# A minibinder for a NeuD-family sugar O-acyltransferase

The target is a sugar O-acyltransferase of the sialic acid O-acetyltransferase NeuD family, from Betaproteobacteria.

Target sequence: MKRLLIIGTGGHGRSIAEAVLLRDDYLLAGFLDDAAESEQRLWEWPVWGKTSLLSACRDRVDAVFVAIGNNALREALHERVQEQGLALATVLHPTATISPRAAVGQGCAVMAGAVVGTGAQLGEGVIVNCGAVVDHDCTVEPFGHLGVNAGMAGSSVLGRCAWMPAGSTLAYGVKVSAGRVLRAGEVVDA

Starting binder sequence: MSERARAILEELKAELRAQLDAAIKATGDDDELFRKMAWAIFEGIARKARQRGLSPEDEREVVAELKLEYPLHAQLLLKERRKRLRAQ

The two are predicted to dock like this:
């Protein structure tokens, strides 16, 4: 069973760790966090230190998950992980419903109650948060982020590093440009 | 790490695993009780490491290795128990 290191100990990091503990594909080895203090731990796991220790962890883990909600920071950390030759894990909550015909890139999170429909494509580092829906034939470009209960109607596109906060929705075929940040609950219908 | 520190680490890893193996059997299907016992076991093993008269650097390295070992073994035991109980 592969050993997993999680970067980030905030709410998203704890949620990812719980999903890992509920599955049988990884053993959680520990955490890195740039806000770490000496002797810090999260539950029974040590927070080993800051992300500067990533190279020192190479021989002790098989994969890394970057549990950082900020899209640009998550992307930068993905690059650092890959520079160390470490794999980027995808974490799928056991209650997520993911079509066998969906494509899911490396380093993605698909959280509790999320739905990823037939023909959907998730790029590297995508977050589909709790209860969010990526409907049929949608594209979420790398580091795109769907917040809690966000919804993409069929054939819509969420651009690279774009962010749909809680409860926001895209109508059928809507394309959201790279880097755009919606408002919570916003409906984009054109 | 000194040769003595490596020998102590191997001794303490074996003891840690043995105590965790006994704890998973003793806790039935109670994951929370196992986690509490596992933490107490790790703390006891770490305390033994600090009492072995190692240099400060060697002591830190031994304790660091035990910190990595403990959560991996404990999780493996919990996942294996969960699979076994589902098969019943």
């Amino acid at each position: 069973m592969k050993r997993l290191l999680i970067i980030g100990t905030g709410g998203h990091g704890r949620s990812i760790a719980e999903a890992v503990l509920l599955r049988d594909d990884y053993l959680l080895a520990g955490f890195l966090d740039d806000a770490a203090e000496s002797e810090q731990r999260l539950w029974e796991w040590p927070v080993w230190g800051k992300t500067s220790l990533l190279s020192a962890c190479r021989d002790r883990v098989d994969a890394v998950f970057v549990a950082i909600g900020n899209n640009a920071l998550r992307e930068a950390l993905h690059e650092r992980v890959q520079e160390q030759g470490l794999a980027l894990a995808t974490v799928l909550h056991p209650t997520a419903t993911i079509s066998p015909r969906a494509a899911v890139g490396q380093g993605c999170a698909v959280m509790a109650g999320a739905v990823v429909g037939t023909g959907a494509q998730l790029g590297e580092g995508v977050i589909v948060n709790c209860g969010a829906v990526v409907d049929h034939d949608c594209t979420v470009e790398p580091f795109g982020h769907l917040g809690v209960n966000a919804g993409m109607a069929g054939s819509s596109v969420l651009g690279r590093c774009a962010w749909m906060p809680a409860g926001s929705t895209l109508a059928y075929g809507v394309k959201v440009s790279a880097g755009r940040v919606l408002r919570a609950g916003e409906v984009v219908d054109a | 790490m000194s040769e003595r520190a490596r020998a102590i680490l191997e001794e303490l890893k074996a003891e840690l695993r043995a105590q965790l193996d006994a704890a998973i059997k003793a806790t039935g299907d109670d994951d929370e009780l196992f986690r509490k016992m596992a933490w107490a076991i790790f703390e006891g093993i770490a305390r033994k490491a600090r009492q072995r008269g190692l240099s400060p650097e060697d002591e830190r390295e031994v304790v660091a290795e035990l910190k990595l070992e403990y959560p991996l073994h404990a999780q493996l035991l919990l996942k294996e128990r969960r699979k076994r109980l589902r098969a019943q």

Every binding outcome here is computed from the interface of a predicted structure, and nothing has been measured.

## The middle of the binder's third helix

How does the starting design, the first incumbent, respond to the substitution Y70I?

The mutant ranks worse. The binder's Tyr70 rests against the target's Glu44, whereas with isoleucine the model cannot place the binder reliably. A short, branched side chain may be a poor substitute for the reach and flat face of the ring.

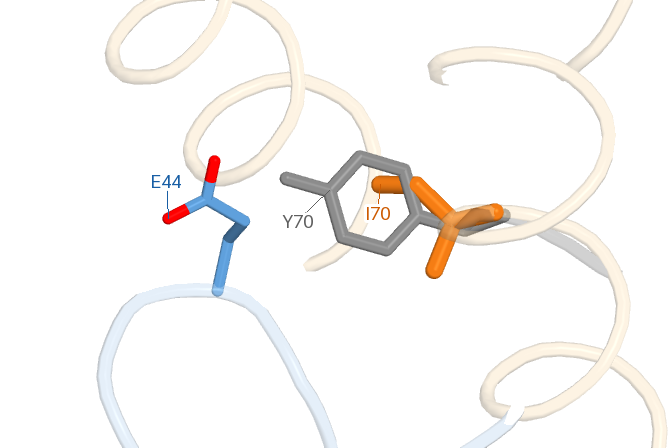
Y70I is shown with the old side chain in gray, the new one in orange and the target's Glu44 in blue. In every panel, a dashed line is a polar contact in that particular model; the discussion ignores those that don't recur across predictions.

What happens when K79E reverses a charge farther along this helix?

Binding is predicted to be severely impaired. The binder's Lys79 lies along target Met1 and Leu27 and hydrogen-bonds to the backbone of Val20, Arg23 and Tyr26. Glutamate cannot donate such bonds to backbone carbonyls, which probably explains why no dependable complex emerges.

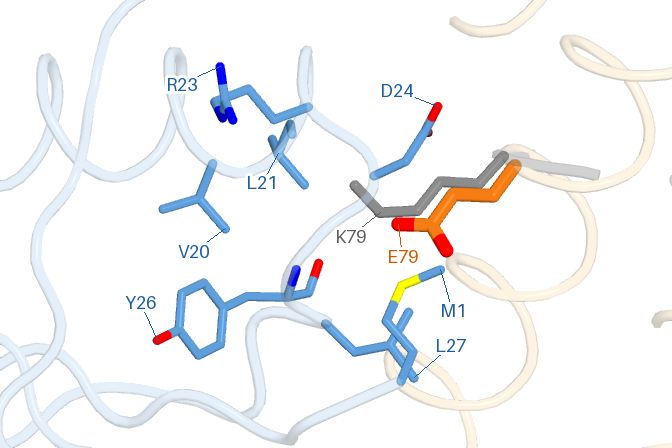
K79E is overlaid on the earlier pose, near target Met1, Val20, Arg23, Tyr26 and Leu27.

How does an aromatic residue fare at the same position, in K79W?

This mutant also ranks far worse, and its docking is uncertain. Tryptophan offers ample nonpolar surface, but its rigid ring presumably cannot mimic a slender chain that delivers an ammonium group into a target loop.

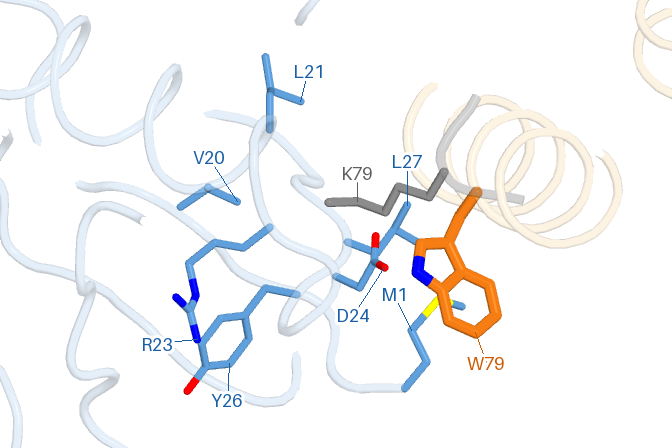
K79W appears with target residues including Met1, Val20, Arg23, Tyr26 and Leu27.

What follows from combining Y70R, Q75M and K79Y?

By the model, the mutant is far less likely to bind, so the starting design remains the incumbent. The binder's Gln75 normally sits among target Leu21, Leu27, Leu28 and Trp45 and hydrogen-bonds to the backbone of Leu28. Methionine lacks the amide for that bond, but Tyr70 and Lys79 are gone too, so the failure to find a trustworthy arrangement cannot be assigned to one substitution.

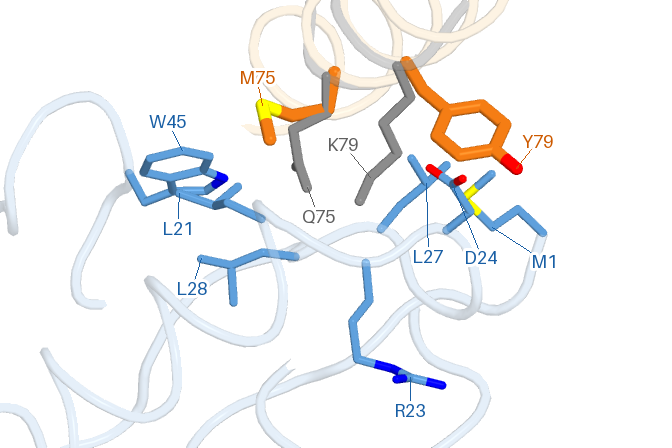
Q75M and K79Y are superimposed on the earlier pose, beside target Met1, Leu21, Leu27, Leu28 and Trp45.

## Facing the target's Ala29, Trp45 and Trp48

What does P71V do within the binder's third helix?

It is predicted to stabilize the complex greatly, and the mutant becomes the incumbent. Binder Pro71 touches target Trp45, while Val71 reaches both Trp45 and Ala29. The binder's Leu68 also gains contact with Ala29, although its Arg82 loses a hydrogen bond to the backbone of target Leu21. Valine plausibly fills this nonpolar patch better, and it restores a backbone NH that may help the helix.

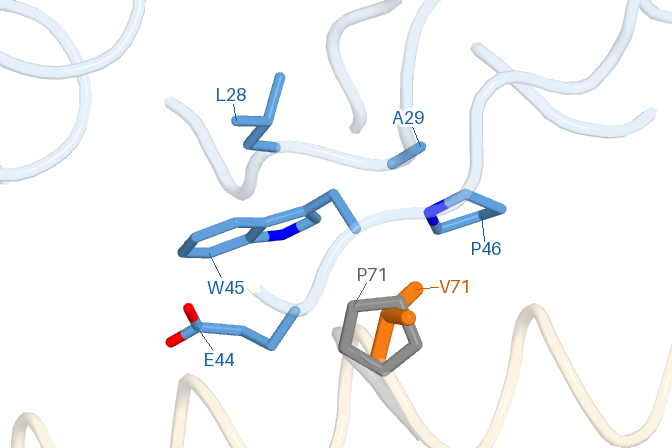
P71V is drawn with target Leu28, Ala29, Glu44, Trp45 and Pro46.

One helical turn earlier, what is the effect of L68K?

Affinity is expected to fall sharply. The binder's Leu68 nestles against target Ala29, Trp48 and Arg60, and the lysine mutant has no well-defined placement. A likely reason is that it gives up hydrophobic packing while bringing a positive charge toward the target's arginine.

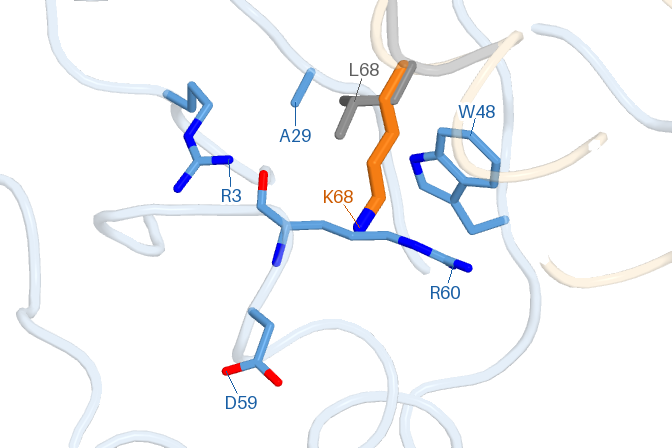
L68K is laid onto the earlier pose, near target Arg3, Ala29, Trp48, Asp59 and Arg60.

Next door, how does K67R compare with the incumbent?

It ranks better and is carried forward. Binder Lys67 contacts target Pro46 and Trp48, whereas Arg67 keeps only Pro46 and comes near the like charge of target Arg41, which hardly explains a gain. The benefit may lie elsewhere: binder Trp39 and Tyr70 pick up packing against target Glu44, and a salt bridge to target Asp24 passes from binder Lys83 to Arg86.

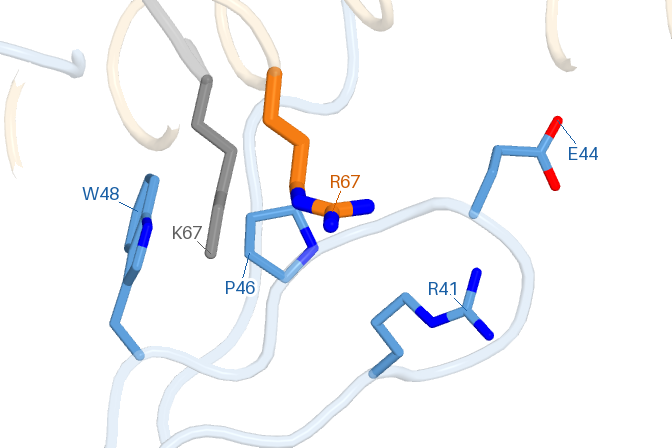
K67R is shown beside target Arg41, Glu44, Pro46 and Trp48.

## Along the third helix, from position 67 to 79

What results when R67W, Q75I and K79W make this stretch more hydrophobic?

The trio is predicted to destabilize the complex severely, leaving no credible binding mode. It replaces the binder's arginine beside target Pro46 and removes the groups with which Gln75 and Lys79 bond to the target's backbone. K79W was already damaging alone in the starting design, so the part played by the other two is unclear.

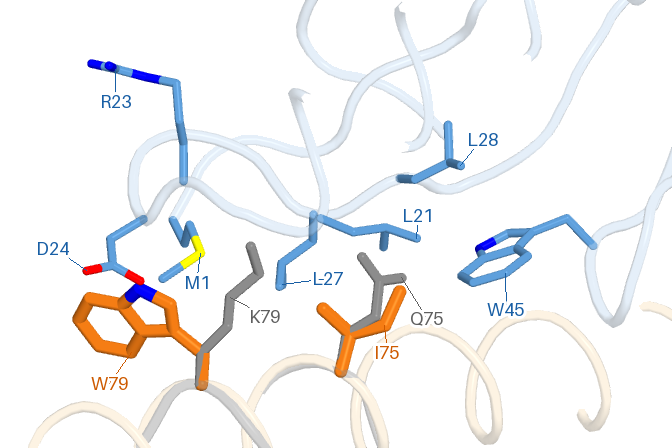
K79W and Q75I are overlaid on the earlier pose, with target Met1, Leu21, Leu27, Leu28 and Trp45.

How does position 68 take to tyrosine, in L68Y?

This substitution is expected to enhance affinity, and it joins the incumbent. Binder Tyr68 gives up leucine's contact with target Ala29 but keeps Trp48 and Arg60, adding hydrogen bonds to target Arg3 and the Arg60 backbone. A ring with a polar tip seems to suit this partly nonpolar, partly charged site. Meanwhile binder Arg67 takes over from Trp39 against target Arg41 and bonds to the Glu44 backbone, and binder Lys79 loses a bond to the backbone of target Leu21.

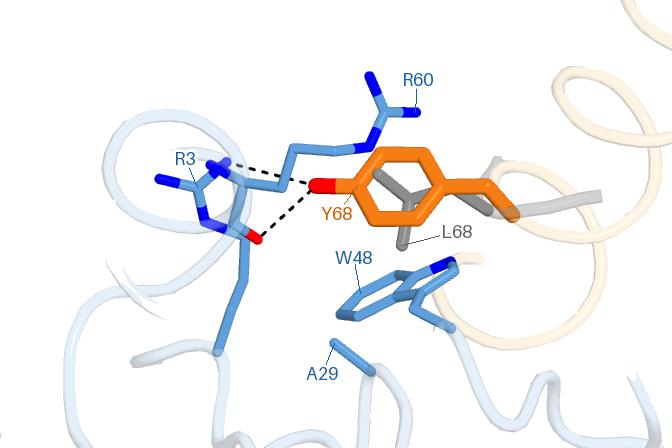
L68Y appears among target Arg3, Ala29, Trp48 and Arg60.

What happens when Q75L exchanges an amide for a hydrocarbon of similar size?

The mutant ranks far worse, and the model cannot settle on where it sits. Leucine might seem a natural partner for target Leu21, Leu27, Leu28 and Trp45, but it cannot make glutamine's hydrogen bond to the Leu28 backbone. That bond may hold the helix in register.

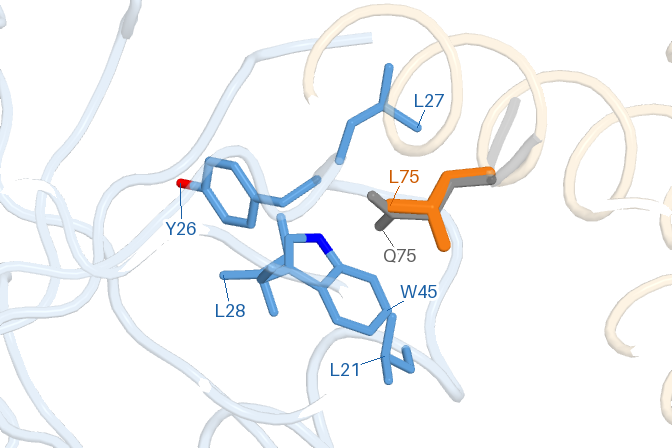
Q75L is superimposed on the earlier pose, near target Leu21, Tyr26, Leu27, Leu28 and Trp45.

## The binder's outer surface and contact face

Does P56K, at the start of the third helix, alter the prediction?

The ranking is essentially unchanged, and the incumbent stays. Neither proline nor lysine makes a lasting contact with the target here, which suggests that removing a proline is not useful in itself.

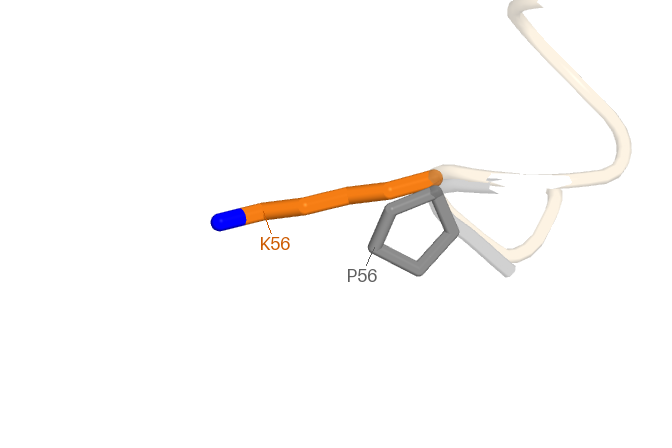
P56K is shown with no target residue close enough to draw.

What is the joint effect of Y70N, K83R and R86H?

Together they are predicted to impair binding. Binder Arg83 keeps lysine's packing against target Asp24 and adds a salt bridge, but His86 loses the bridge that Arg86 made there, and Asn70 loses tyrosine's contact with target Glu44. The losses apparently outweigh the gain, though their shares cannot be separated.

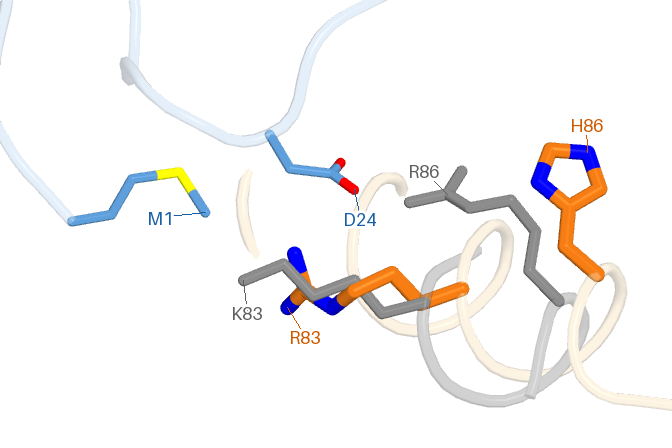
K83R and R86H are drawn with target Met1 and Asp24.

How does the smaller side chain of Q75A fare?

The model finds this mutant far less likely to bind and gives it no reliable orientation. Alanine lacks both the amide that bonds to target Leu28 and the length to fill the space around it. Taken with Q75L, this suggests that nonpolar side chains, large or small, cannot stand in for glutamine.

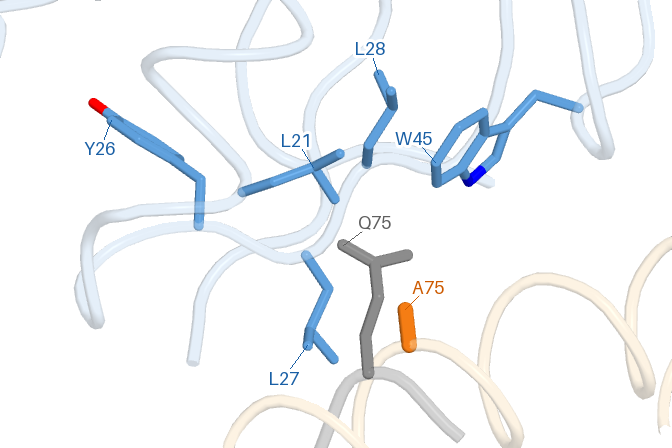
Q75A appears beside target Leu21, Tyr26, Leu27, Leu28 and Trp45.

What does A7E do in the binder's first helix?

Expected affinity stays about level, and the substitution is not kept. Neither alanine nor glutamate engages the target steadily, so the added charge probably has little to act on.

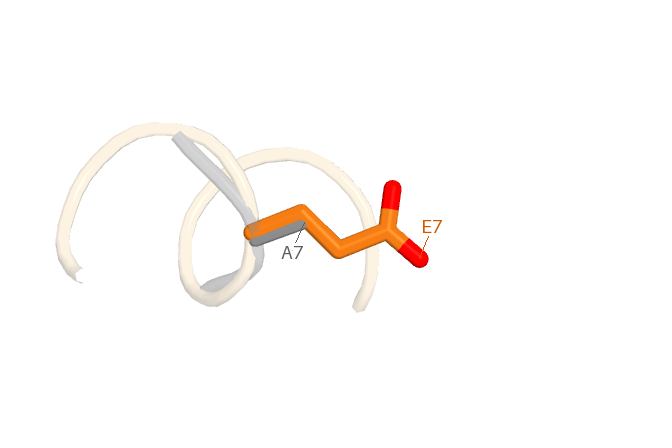
A7E is shown without target residues, as none lies near enough.

## Around the edges of the interface

What comes of I24M in the first helix together with M37Q and W39K in the second?

The combination is predicted to improve binding, and all three enter the incumbent. Binder positions 24 and 37 have no persistent target contact before or after. Lys39 leans on target Glu44 as Trp39 did and adds a salt bridge. Binder Arg67 also pairs with Glu44 while leaving Pro46, and binder Lys79 and Arg82 gain bonds to the backbone of target Leu21 and Leu22, respectively. Charge pairing around Glu44 is a plausible cause, but no mutant isolates W39K.

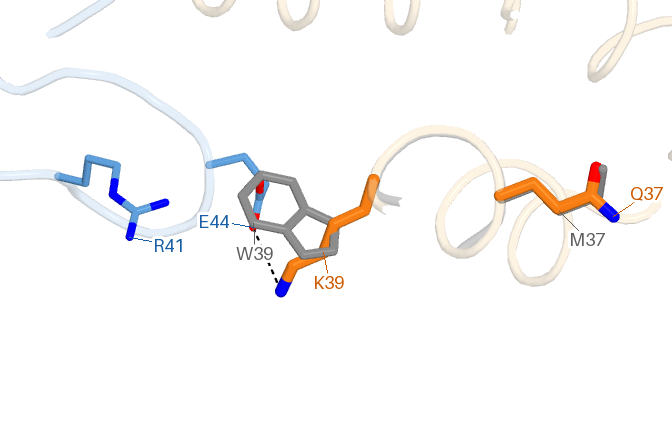
W39K and M37Q are drawn with target Arg41 and Glu44.

How do Y68F, R82H and R86Y perform together?

The mutant ranks worse. Binder Phe68 still meets target Trp48 and Arg60 and regains Ala29, but it lacks tyrosine's hydrogen bonds. His82 loses arginine's bonds to the backbone of target Leu21, Leu22 and Arg23, and neither His82 nor Tyr86 keeps a salt bridge to target Asp24. Binder Lys79 also drops its bond to Leu21. Any of these losses could contribute.

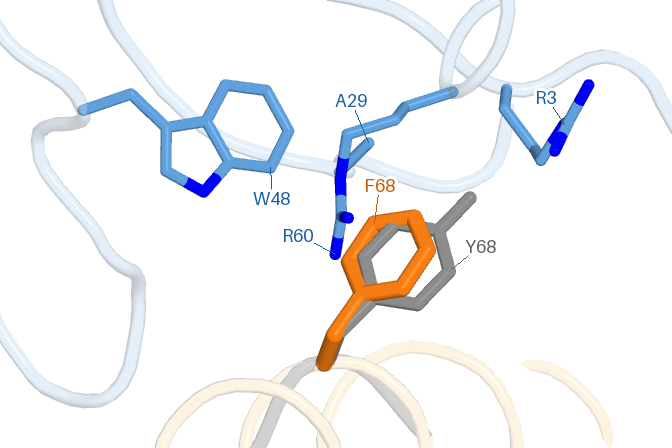
Y68F is shown among target Arg3, Ala29, Trp48 and Arg60.

What about R60E, which reverses the charge of the binder's own Arg60 early in the third helix?

Predicted binding hardly changes, so the incumbent stands. The arginine only grazes target Glu39, and the glutamate has no consistent partner, so this position seems too peripheral to matter much.

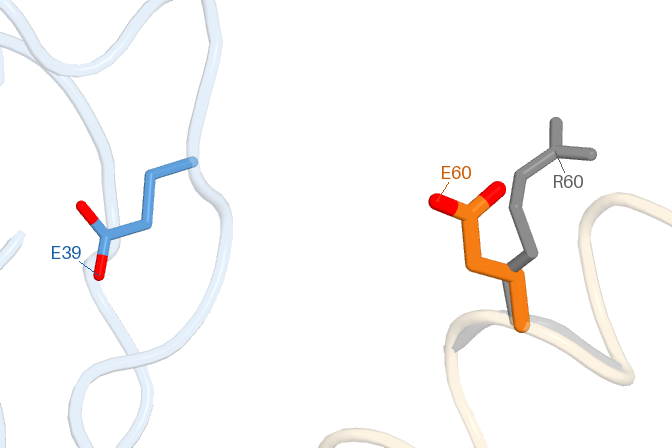
The binder's R60E is drawn with target Glu39.

## The interface as a whole

The best design overall carries I24M, M37Q, W39K, K67R, L68Y and P71V. It ranks far better than the start, and its interface is predicted with confidence.

Final binder sequence: MSERARAILEELKAELRAQLDAAMKATGDDDELFRKQAKAIFEGIARKARQRGLSPEDEREVVAELRYEYVLHAQLLLKERRKRLRAQ

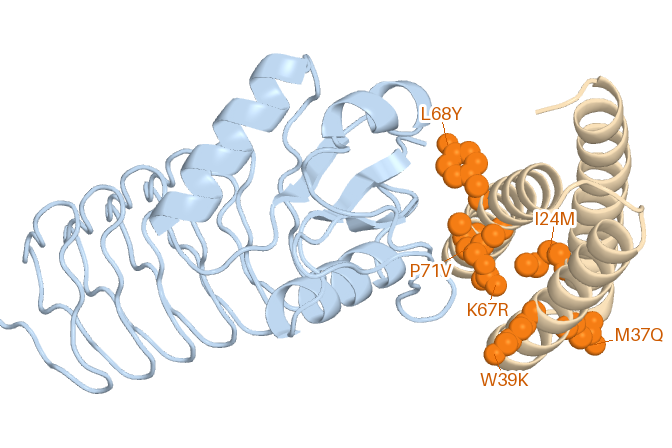
The whole final complex has the target in pale blue and the binder in pale orange, with orange spheres marking side chains that differ from the start.

The predictions favor a binder whose third helix offers hydrogen bonds to the target's backbone: glutamine at 75 for target Leu28, and lysine at 79 for the stretch from Val20 to Tyr26. Beside these they favor valine at 71 against target Trp45, and tyrosine at 68 to pack against target Trp48 and bond to Arg3 and Arg60. Binder Leu72, against target Arg3, Leu27 and Ala29, and Glu65, paired with target Arg60, also line the interface but were never varied.

At the edges, the better-ranked designs meet target Glu44 with Lys39, Arg67 and the ring of Tyr70, and target Asp24 with Arg82, Lys83 and Arg86, although much of this evidence comes from combined substitutions. The predictions disfavor nonpolar residues at 75, acidic or aromatic ones at 79, lysine at 68, proline at 71 and loss of the ring at 70, and they show little response to the substitutions tried at binder positions 7, 56 and 60.